Edits to a nanobody modelled against an NFACT RNA-binding domain-containing protein

The starting design is a 122-residue nanobody (VHH) that lies across loops and neighbouring strands of an NFACT RNA-binding domain-containing protein from a viral metagenome. All structures and binding effects described here are computed, and none comes from a laboratory test.

Target sequence, possibly one domain of the protein: MKKIPRYIESLKSDVIFEVGENAEENFQIIDHSVFTPDDLWFHVQGFSSCHVIAKIHGMELTKKQIHQVVTQGCMLAKQYSRYSYMVNLVVIYTKIKNIKKTDIVGRVYSKEVKSRIL

Starting binder sequence: QVQLQESGGGLVQPGGSLRLSCSASGSLSSMKVAGWYRQALGKQRELVANIFSSGSTYYIDSVKGRFTISRDNAKNMVYLQMNSLKPEDTAVYFCNAERLYKEPGSDGDDYWGQGTQVTVSS

Structure prediction before any mutation:
């Protein structure tokens, strides 16, 4: 599990992002998020990739601050993916409470996802 | 579901050539991307080349102009032609293929071969 600070200009502070390093860690991130349901979850759409979590639960953020957090989370999800060299890579994100595990590692149900093309 | 099997590795002199083959036991045409990765002794596995279902390719800088990736969907084959081989190309080479999964938050179907040794020695 990597923990990566990213400076958010409109917040004048760092936000911590967690990056899962394997499929078991990615699934364990979902288990531990029951206490932080408003953290943001990021994943490259449809490819095997890390889960990235922005640790923002309990923070009162403006729309601009959330937009900048999302930019950093999407950049991290792309950076740690196998396909970081691609143009137009789609990254999805949602609150982690919207992600449910299945009994198959790497398979989730997701709702209310948004996307960025990088 | 899909099994990948590499062949064509071996011992070769610097400046020589090898052609690696990867046989898929299932439909390669359903794979969004196929590729070759390599792992040298004591190092992390690294990308060598990708080929997408669109036909687009990507190579790492150290192999550009020397290596060519191709795929034959009808034969379920992925190839890596390696020319002008150097000692630093010595590694176990792994075939990889990934199919996108319909659920956007899920991982793809990701398949790996067992690897084939390439040794370039003077």
């Amino acid at each position: 599990m990597k923990k990566i600070p990213r400076y958010i200009e409109s917040l004048k502070s760092d936000v911590i992002f967690e990056v899962g390093e394997n499929a078991e860690e990615n699934f364990q991130i979902i288990d531990h998020s029951v206490f932080t349901p408003d953290d943001l979850w990021f994943h490259v759409q449809g490819f095997s990739s890390c889960h990235v979590i922005a640790k923002i639960h309990g923070m009162e953020l403006t729309k601009k601050q959330i937009h900048q957090v999302v930019t950093q989370g999407c950049m991290l999800a792309k950076q740690y993916s196998r396909y970081s060299y691609m143009v137009n890579l789609v990254v999805i994100y949602t609150k982690i409470k919207n992600i449910k595990k299945t009994d198959i590692v790497g398979r989730v149900y997701s709702k209310e996802v948004k996307s960025r093309i990088l | 579901q899909v099994q990948l099997q590499e062949s064509g590795g071996g011992l070769v002199q610097p400046g020589g050539s090898l052609r690696l083959s990867c046989s898929a036991s299932g439909s390669l045409s359903s794979m969004k991307v196929a590729g070759w990765y390599r792992q040298a002794l004591g190092k992390q596995r690294e990308l060598v080349a990708n080929i997408f279902s669109s036909g687009s390719t990507y190579y790492i800088d150290s192999v550009k102009g020397r290596f060519t990736i191709s795929r034959d969907n009808a034969k379920n084959m992925v190839y890596l032609q390696m020319n002008s081989l150097k000692p630093e190309d010595t590694a176990v080479y792994f075939c990889n293929a990934e199919r996108l999964y319909k659920e956007p938050g899920s991982d793809g179907d990701d398949y790996w071969g067992q690897g084939t040794q390439v040794t370039v020695s003077s």

Numbering is sequential along each chain, not by an antibody scheme. The binder's CDR3 runs along target residues 45–49 and 106–108, and its acidic side chains pair with target Arg82 and Arg107. CDR1 touches target Phe47 and Tyr83, while CDR2 and framework Leu47 gather around target Tyr85. Each mutant is built on and compared with the baseline, the best design so far. All edits are in the binder.

With p.Leu100Gly, p.Pro104Ala, p.Asp107Tyr and p.Asp110Glu in place, predicted binding falls sharply. In the baseline these CDR3 positions rest on target Gln45, Gly46 and Phe47, hydrogen-bond to target His43 and form a salt bridge with target Arg82. The mutant has no reliable placement, and no single edit can be blamed.

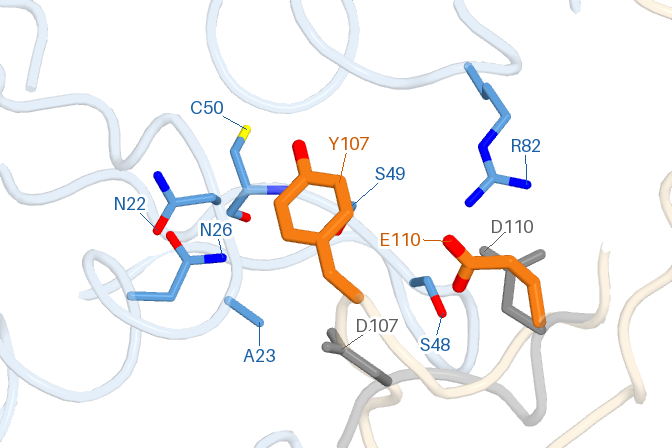
Close-up of p.Asp107Tyr and p.Asp110Glu laid onto the baseline pose near target Ser48, Ser49 and Arg82, with old side chains gray, new ones orange and target residues blue. Throughout, dashed lines are the polar contacts of just the one model drawn; some don't hold up in repeat predictions, and the text doesn't count them.

The computed verdict on p.Pro104Ala alone is much weaker binding. Binder Pro104 lies against target Gln45 and makes a backbone hydrogen bond with target Gly46, whereas the alanine mutant cannot be placed with confidence. The proline ring probably holds CDR3 in a shape that fits this loop.

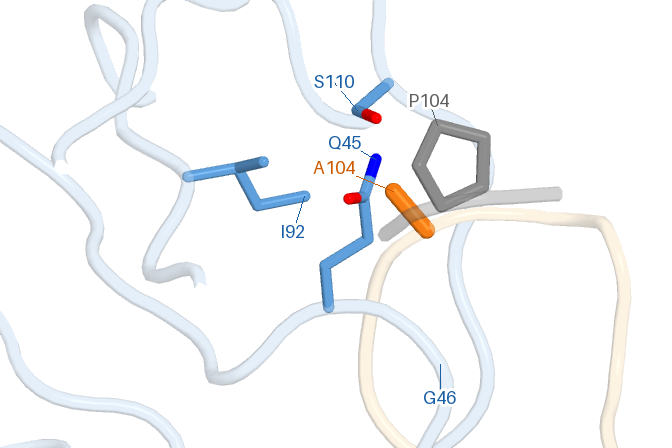
Close-up of p.Pro104Ala with target Gln45, Gly46, Ile92 and Ser110.

According to the prediction, the mutant with p.Leu100Ser, p.Gly105Trp, p.Asp107Tyr and p.Asp110Glu binds worse than the baseline. Binder Ser100 hydrogen-bonds to target Gly46 but gives up leucine's contact with target Phe47. Binder Trp105 reaches target residues 109–111, and binder Glu110 keeps the salt bridge to target Arg82. Binder Tyr107 leans on target Arg107 and Val108 without the aspartate's hydrogen bonds. The added packing seems not to repay the lost polar contacts.

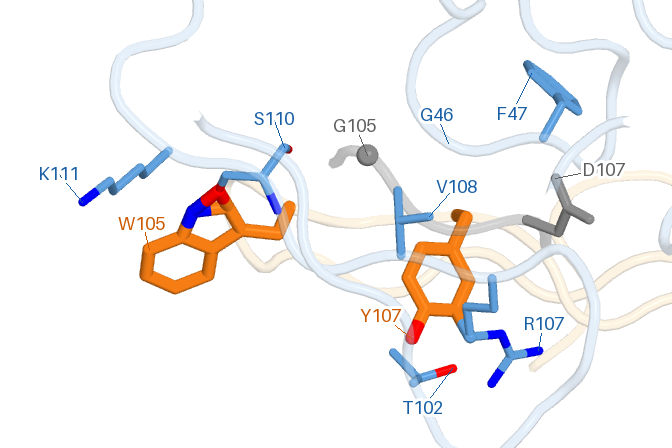
Close-up of p.Asp107Tyr and p.Gly105Trp with target Arg107, Val108, Ser110 and Lys111.

For the binder carrying p.Tyr58Gln, modelled association is strongly disfavored relative to the baseline. The CDR2 tyrosine packs against target Tyr85, and with glutamine no dependable pose emerges. A flexible amide is presumably a poor substitute for a flat ring against this aromatic residue.

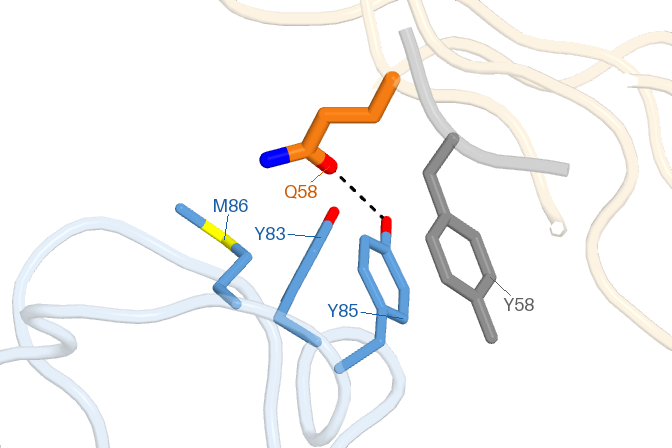
Close-up of p.Tyr58Gln with target Tyr83, Tyr85 and Met86.

With p.Asp109Asn in place, expected binding drops steeply. Binder Asp109 forms a salt bridge with target Arg107, but the neutral asparagine only grazes target Ser48. Other CDR3 contacts with target Gln45, Gly46 and Phe47 also disappear. Because the two side chains are similar in size, the charge is probably what helps anchor the loop.

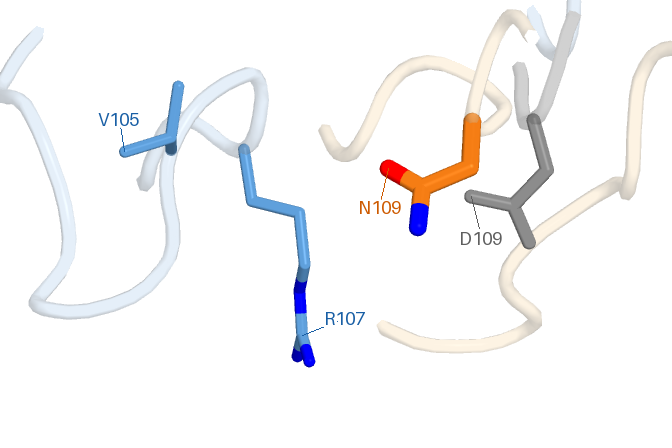
Close-up of p.Asp109Asn with target Val105 and Arg107.

The predicted verdict on p.Asp107Lys is greatly worsened binding. Binder Asp107 hydrogen-bonds to target His43 and the backbone of target Ser49, and its own backbone bonds to target Gly106 and Arg107. Lysine yields no trustworthy pose. A long, positive side chain seems ill-suited to a niche where a short acid accepts hydrogen bonds.

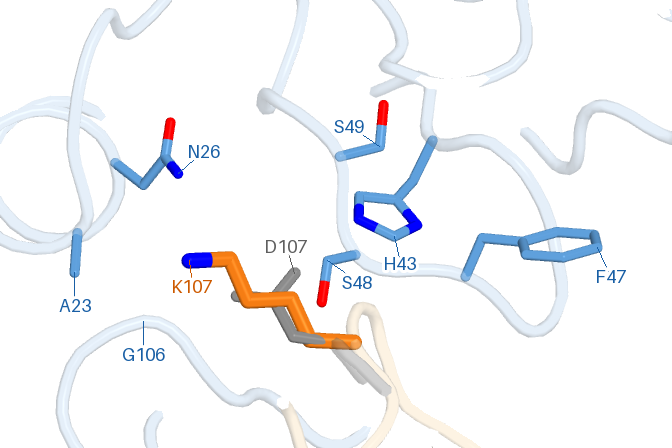
Close-up of p.Asp107Lys with target His43, Ser48, Ser49 and Gly106.

In the model, the p.Asp107Tyr mutant binds far worse than the baseline. The ring settles against target Asn22, Ser49 and Cys50 and keeps none of the aspartate's hydrogen bonds. Binder Tyr101 also loses its backbone bond to target Gly46, suggesting that bulk here disturbs the surrounding loop.

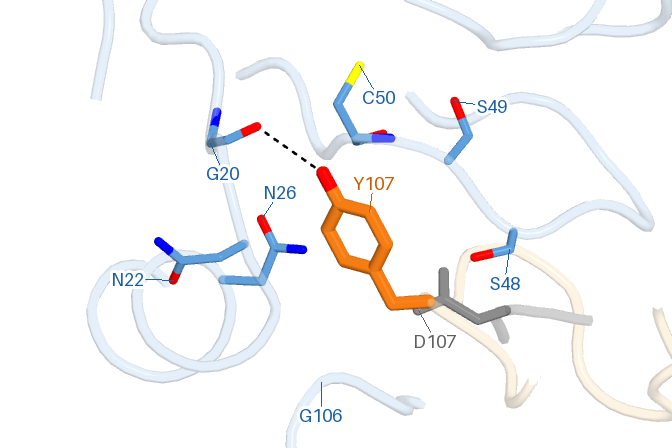
Close-up of p.Asp107Tyr with target Asn22, Ser48, Ser49 and Cys50.

For the binder carrying p.Pro104His, computed association is much less favorable than for the baseline. Histidine leaves target Gln45 and Gly46 for target Tyr109 and Ser110, and binder Asp107 parts from target Gly106. As with alanine, the likely cost is the loop shape that proline imposes.

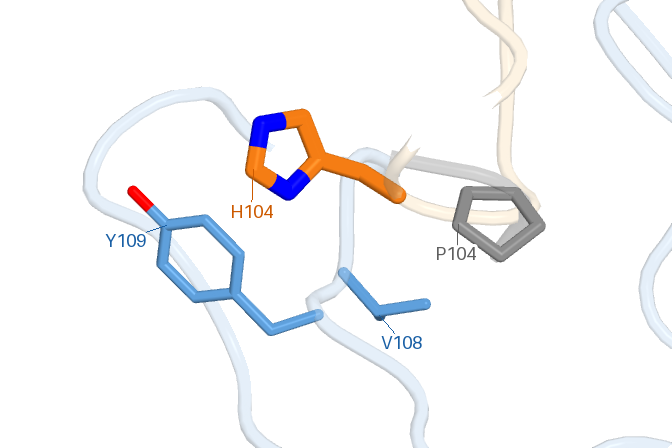
Close-up of p.Pro104His with target Val108 and Tyr109, the baseline binder laid onto the new pose.

With p.Gly105Trp in place, predicted binding declines heavily. Binder Gly105 only brushes the target strands around Trp41, His43 and Ile92, and the mutant has no convincing pose. There may be too little room for tryptophan unless the loop rearranges. The earlier mutant containing both this edit and p.Asp107Tyr suffers less than either alone, so these effects do not simply add.

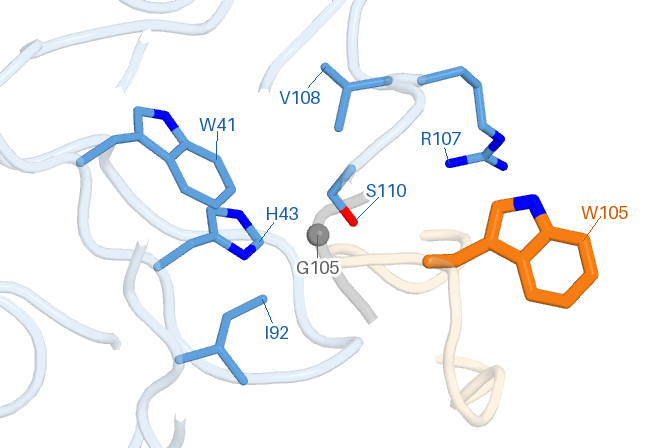
Close-up of p.Gly105Trp laid onto the baseline pose, with target Trp41, His43, Ile92 and Val108.

The modelled verdict on p.Phe52Tyr is far poorer binding. This CDR2 phenylalanine sits against target Tyr85 and Met86, and adding a hydroxyl leaves the complex without a reliable pose. The hydroxyl may be crowded or lack a polar partner, but the contacts do not explain so large a loss.

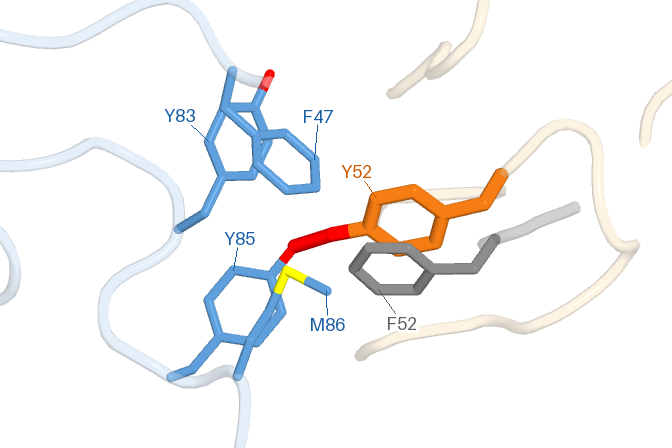
Close-up of p.Phe52Tyr with target Phe47, Tyr83, Tyr85 and Met86.

According to the prediction, the p.Tyr101His mutant binds better than the baseline. Histidine retains the backbone bond to target Gly46 and the packing on target Arg107, and adds a hydrogen bond to that arginine. This may outweigh the bonds to target Ser48 lost by binder Glu98 and Gly108. The mutant becomes the baseline.

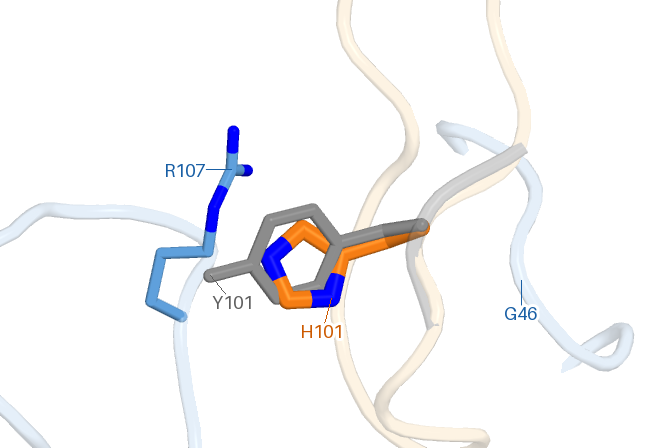
Close-up of p.Tyr101His with target Gly46 and Arg107.

For the binder carrying p.Ser54Asp, p.Leu100Lys, p.Glu103Gly and p.Asp107Tyr, expected association is heavily disfavored. Binder position 54 makes no lasting contact either way. Binder Lys100 loses leucine's hold on target Phe47, and binder Gly103 lacks the baseline glutamate's hydrogen bonds to target Ser110. Binder Tyr107 no longer bonds to target His43, and binder His101 lets go of target Arg107. The damage may be spread along CDR3.

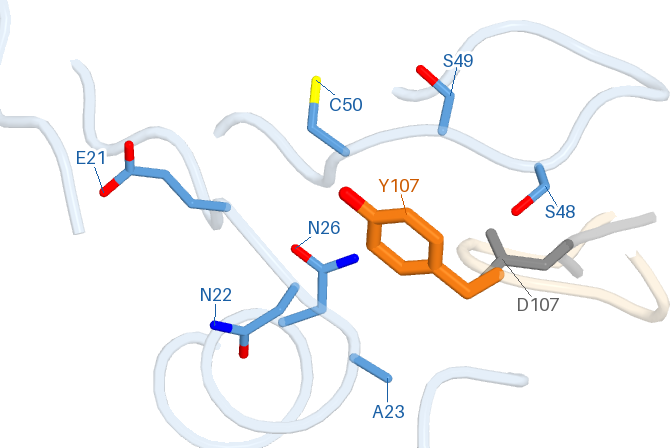
Close-up of p.Asp107Tyr with target Asn22, Ala23, Ser48 and Ser49.

With p.Gly108Asn in place, computed binding falls a long way. Binder Gly108 makes a backbone hydrogen bond with target Gly46, whereas asparagine scarcely reaches target Arg107. Binder Phe52 gains contact with target Phe47, but binder Leu100, His101 and Glu103 all lose contacts. Glycine probably permits a close backbone approach that a side chain obstructs.

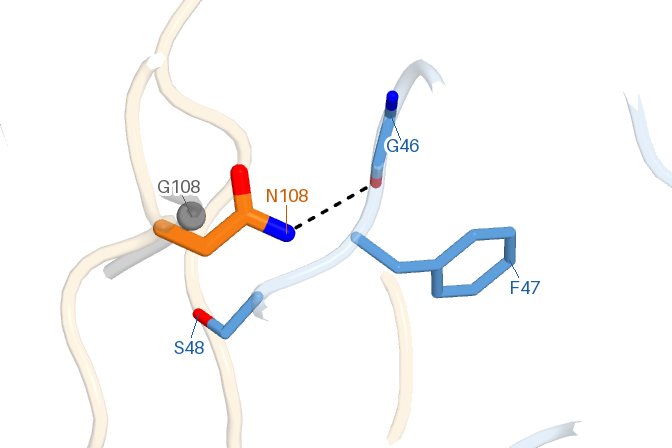
Close-up of p.Gly108Asn with target Gly46, Phe47 and Ser48.

The predicted verdict on p.Asn50Ser, p.Ser56Thr, p.Leu100Pro and p.His101Tyr together is improved binding. Binder Ser50 keeps the hydrogen bond to target Tyr85, though not the packing, and binder position 56 remains without steady contact. Binder Pro100 covers target Gly46 as well as Phe47, and the restored Tyr101 gives up histidine's hydrogen bond to target Arg107. Binder Glu98 regains its bond to target Ser48, and binder Pro104 reaches target Ile92. Proline may stiffen CDR3 usefully, but no edit can be credited alone. This mutant becomes the baseline.

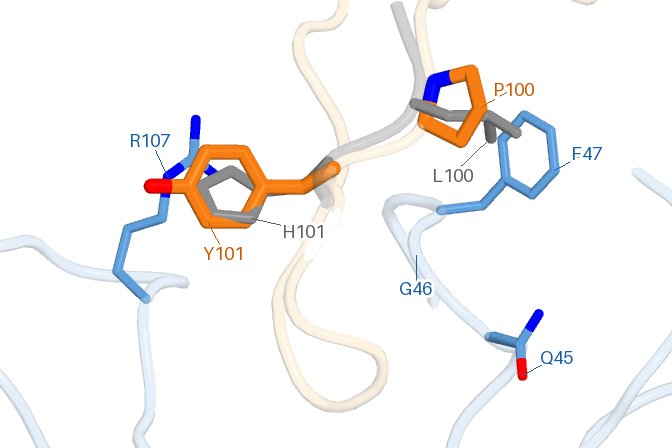
Close-up of p.His101Tyr and p.Leu100Pro with target Gln45, Gly46, Phe47 and Arg107.

In the model, the mutant with p.Glu103Gly, p.Pro104Ala, p.Gly105Trp and p.Asp107Tyr binds much worse than the baseline. The pose shifts. Binder Gly103 loses contact with target Ser110, binder Ala104 and Trp105 move onto target Tyr109, and binder Tyr107 lacks the bond to target His43. The salt bridge from binder Asp109 to target Arg107 also breaks, consistent with a displaced CDR3.

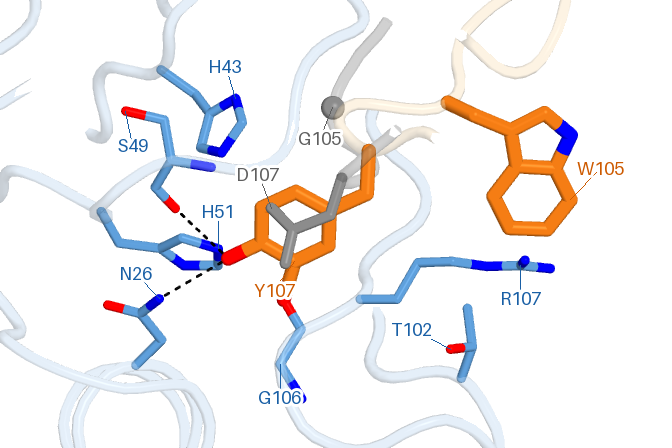
Close-up of p.Asp107Tyr and p.Gly105Trp with target His43, Ser49, Gly106 and Arg107.

For the binder carrying p.Glu98Val, p.Glu103Tyr, p.Ser106Tyr and p.Asp107Asn, predicted association is far below the baseline. No credible pose is found. Valine cannot reproduce binder Glu98's salt bridge to target Arg82 or its hydrogen bonds to target Ser48 and Tyr83. The other edits alter hydrogen-bonding partners of target Ser110, Val108 and His43, so the causes cannot be separated.

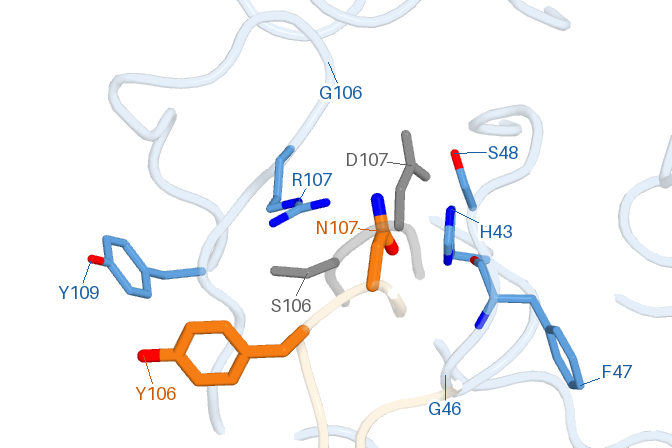
Close-up of p.Asp107Asn and p.Ser106Tyr with target His43, Ser48, Gly106 and Arg107.

With p.Ser50Tyr, p.Arg99Tyr, p.Pro104Glu and p.Asp107Glu in place, modelled binding falls markedly. The mutant cannot be placed reliably. Binder Arg99 hardly meets the target, but the other edits enlarge a partner of target Tyr85, remove the proline against target Gln45 and lengthen the acid at target His43. Any of these could contribute.

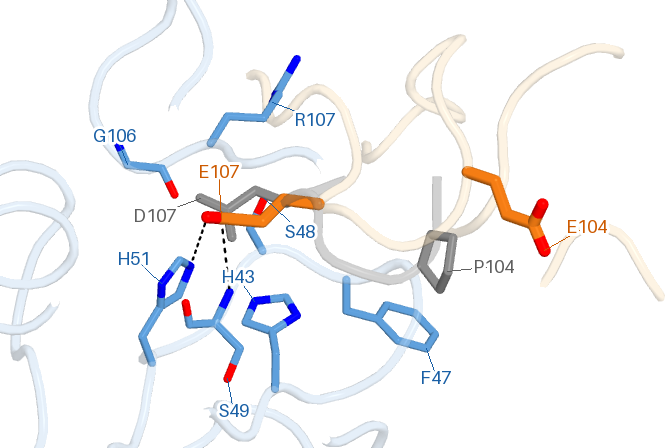
Close-up of p.Asp107Glu and p.Pro104Glu with target His43, Phe47, Ser48 and Ser49.

The computed verdict on p.Tyr101Leu, p.Pro104Ala, p.Gly105Trp and p.Ser106Ala is greatly weakened binding. Binder Leu101 still touches target Arg107, but it and binder Ala104 lose their backbone bonds to target Gly46. Binder Trp105 and Ala106 take up bonds to that glycine, with Ala106 moving from target Arg107 and Val108 to target Trp41 and His43. CDR3 appears to slip out of register, and binder Pro100 leaves target Phe47.

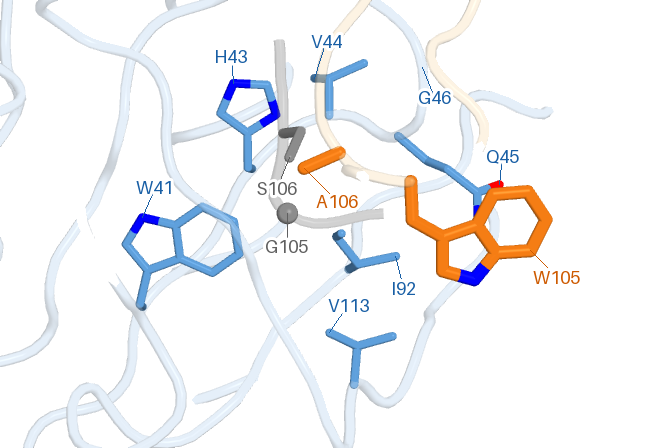
Close-up of p.Ser106Ala and p.Gly105Trp with target Trp41, His43, Gln45 and Gly46, the baseline binder laid onto the new pose.

The best design overall differs from the start by p.Asn50Ser, p.Ser56Thr and p.Leu100Pro, with position 101 back at tyrosine. It is predicted to bind better than the starting design, and its interface is modelled with confidence.

Final binder sequence: QVQLQESGGGLVQPGGSLRLSCSASGSLSSMKVAGWYRQALGKQRELVASIFSSGTTYYIDSVKGRFTISRDNAKNMVYLQMNSLKPEDTAVYFCNAERPYKEPGSDGDDYWGQGTQVTVSS

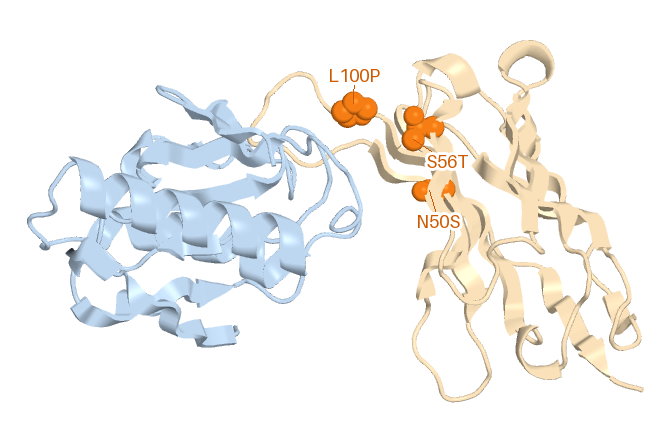
The whole final complex, with the target pale blue, the binder pale orange and side chains that differ from the start as orange spheres.

Against this target, the predictions favor a precisely shaped, acidic CDR3 supported by aromatic packing from CDR2. Binder Tyr101, Pro104 and Gly108 present their backbones to target Gly46, with proline preferred at 104 and glycine at 105 and 108. Binder position 101 accommodates tyrosine or histidine against target Arg107, and the best design places binder Pro100 against target Phe47. Aspartate is favored at binder 107, facing target His43, and at binder 109, facing target Arg107. Binder Glu98 and Asp110 pair with target Arg82, though neither is edited alone. Around target Tyr85, the predictions favor binder Phe52 and Tyr58, with a small hydrogen-bonding residue at binder 50. They disfavor bulk at the CDR3 tip, replacement of binder Pro104, loss of the short acids at binder 107 and 109, and even an added hydroxyl on binder Phe52.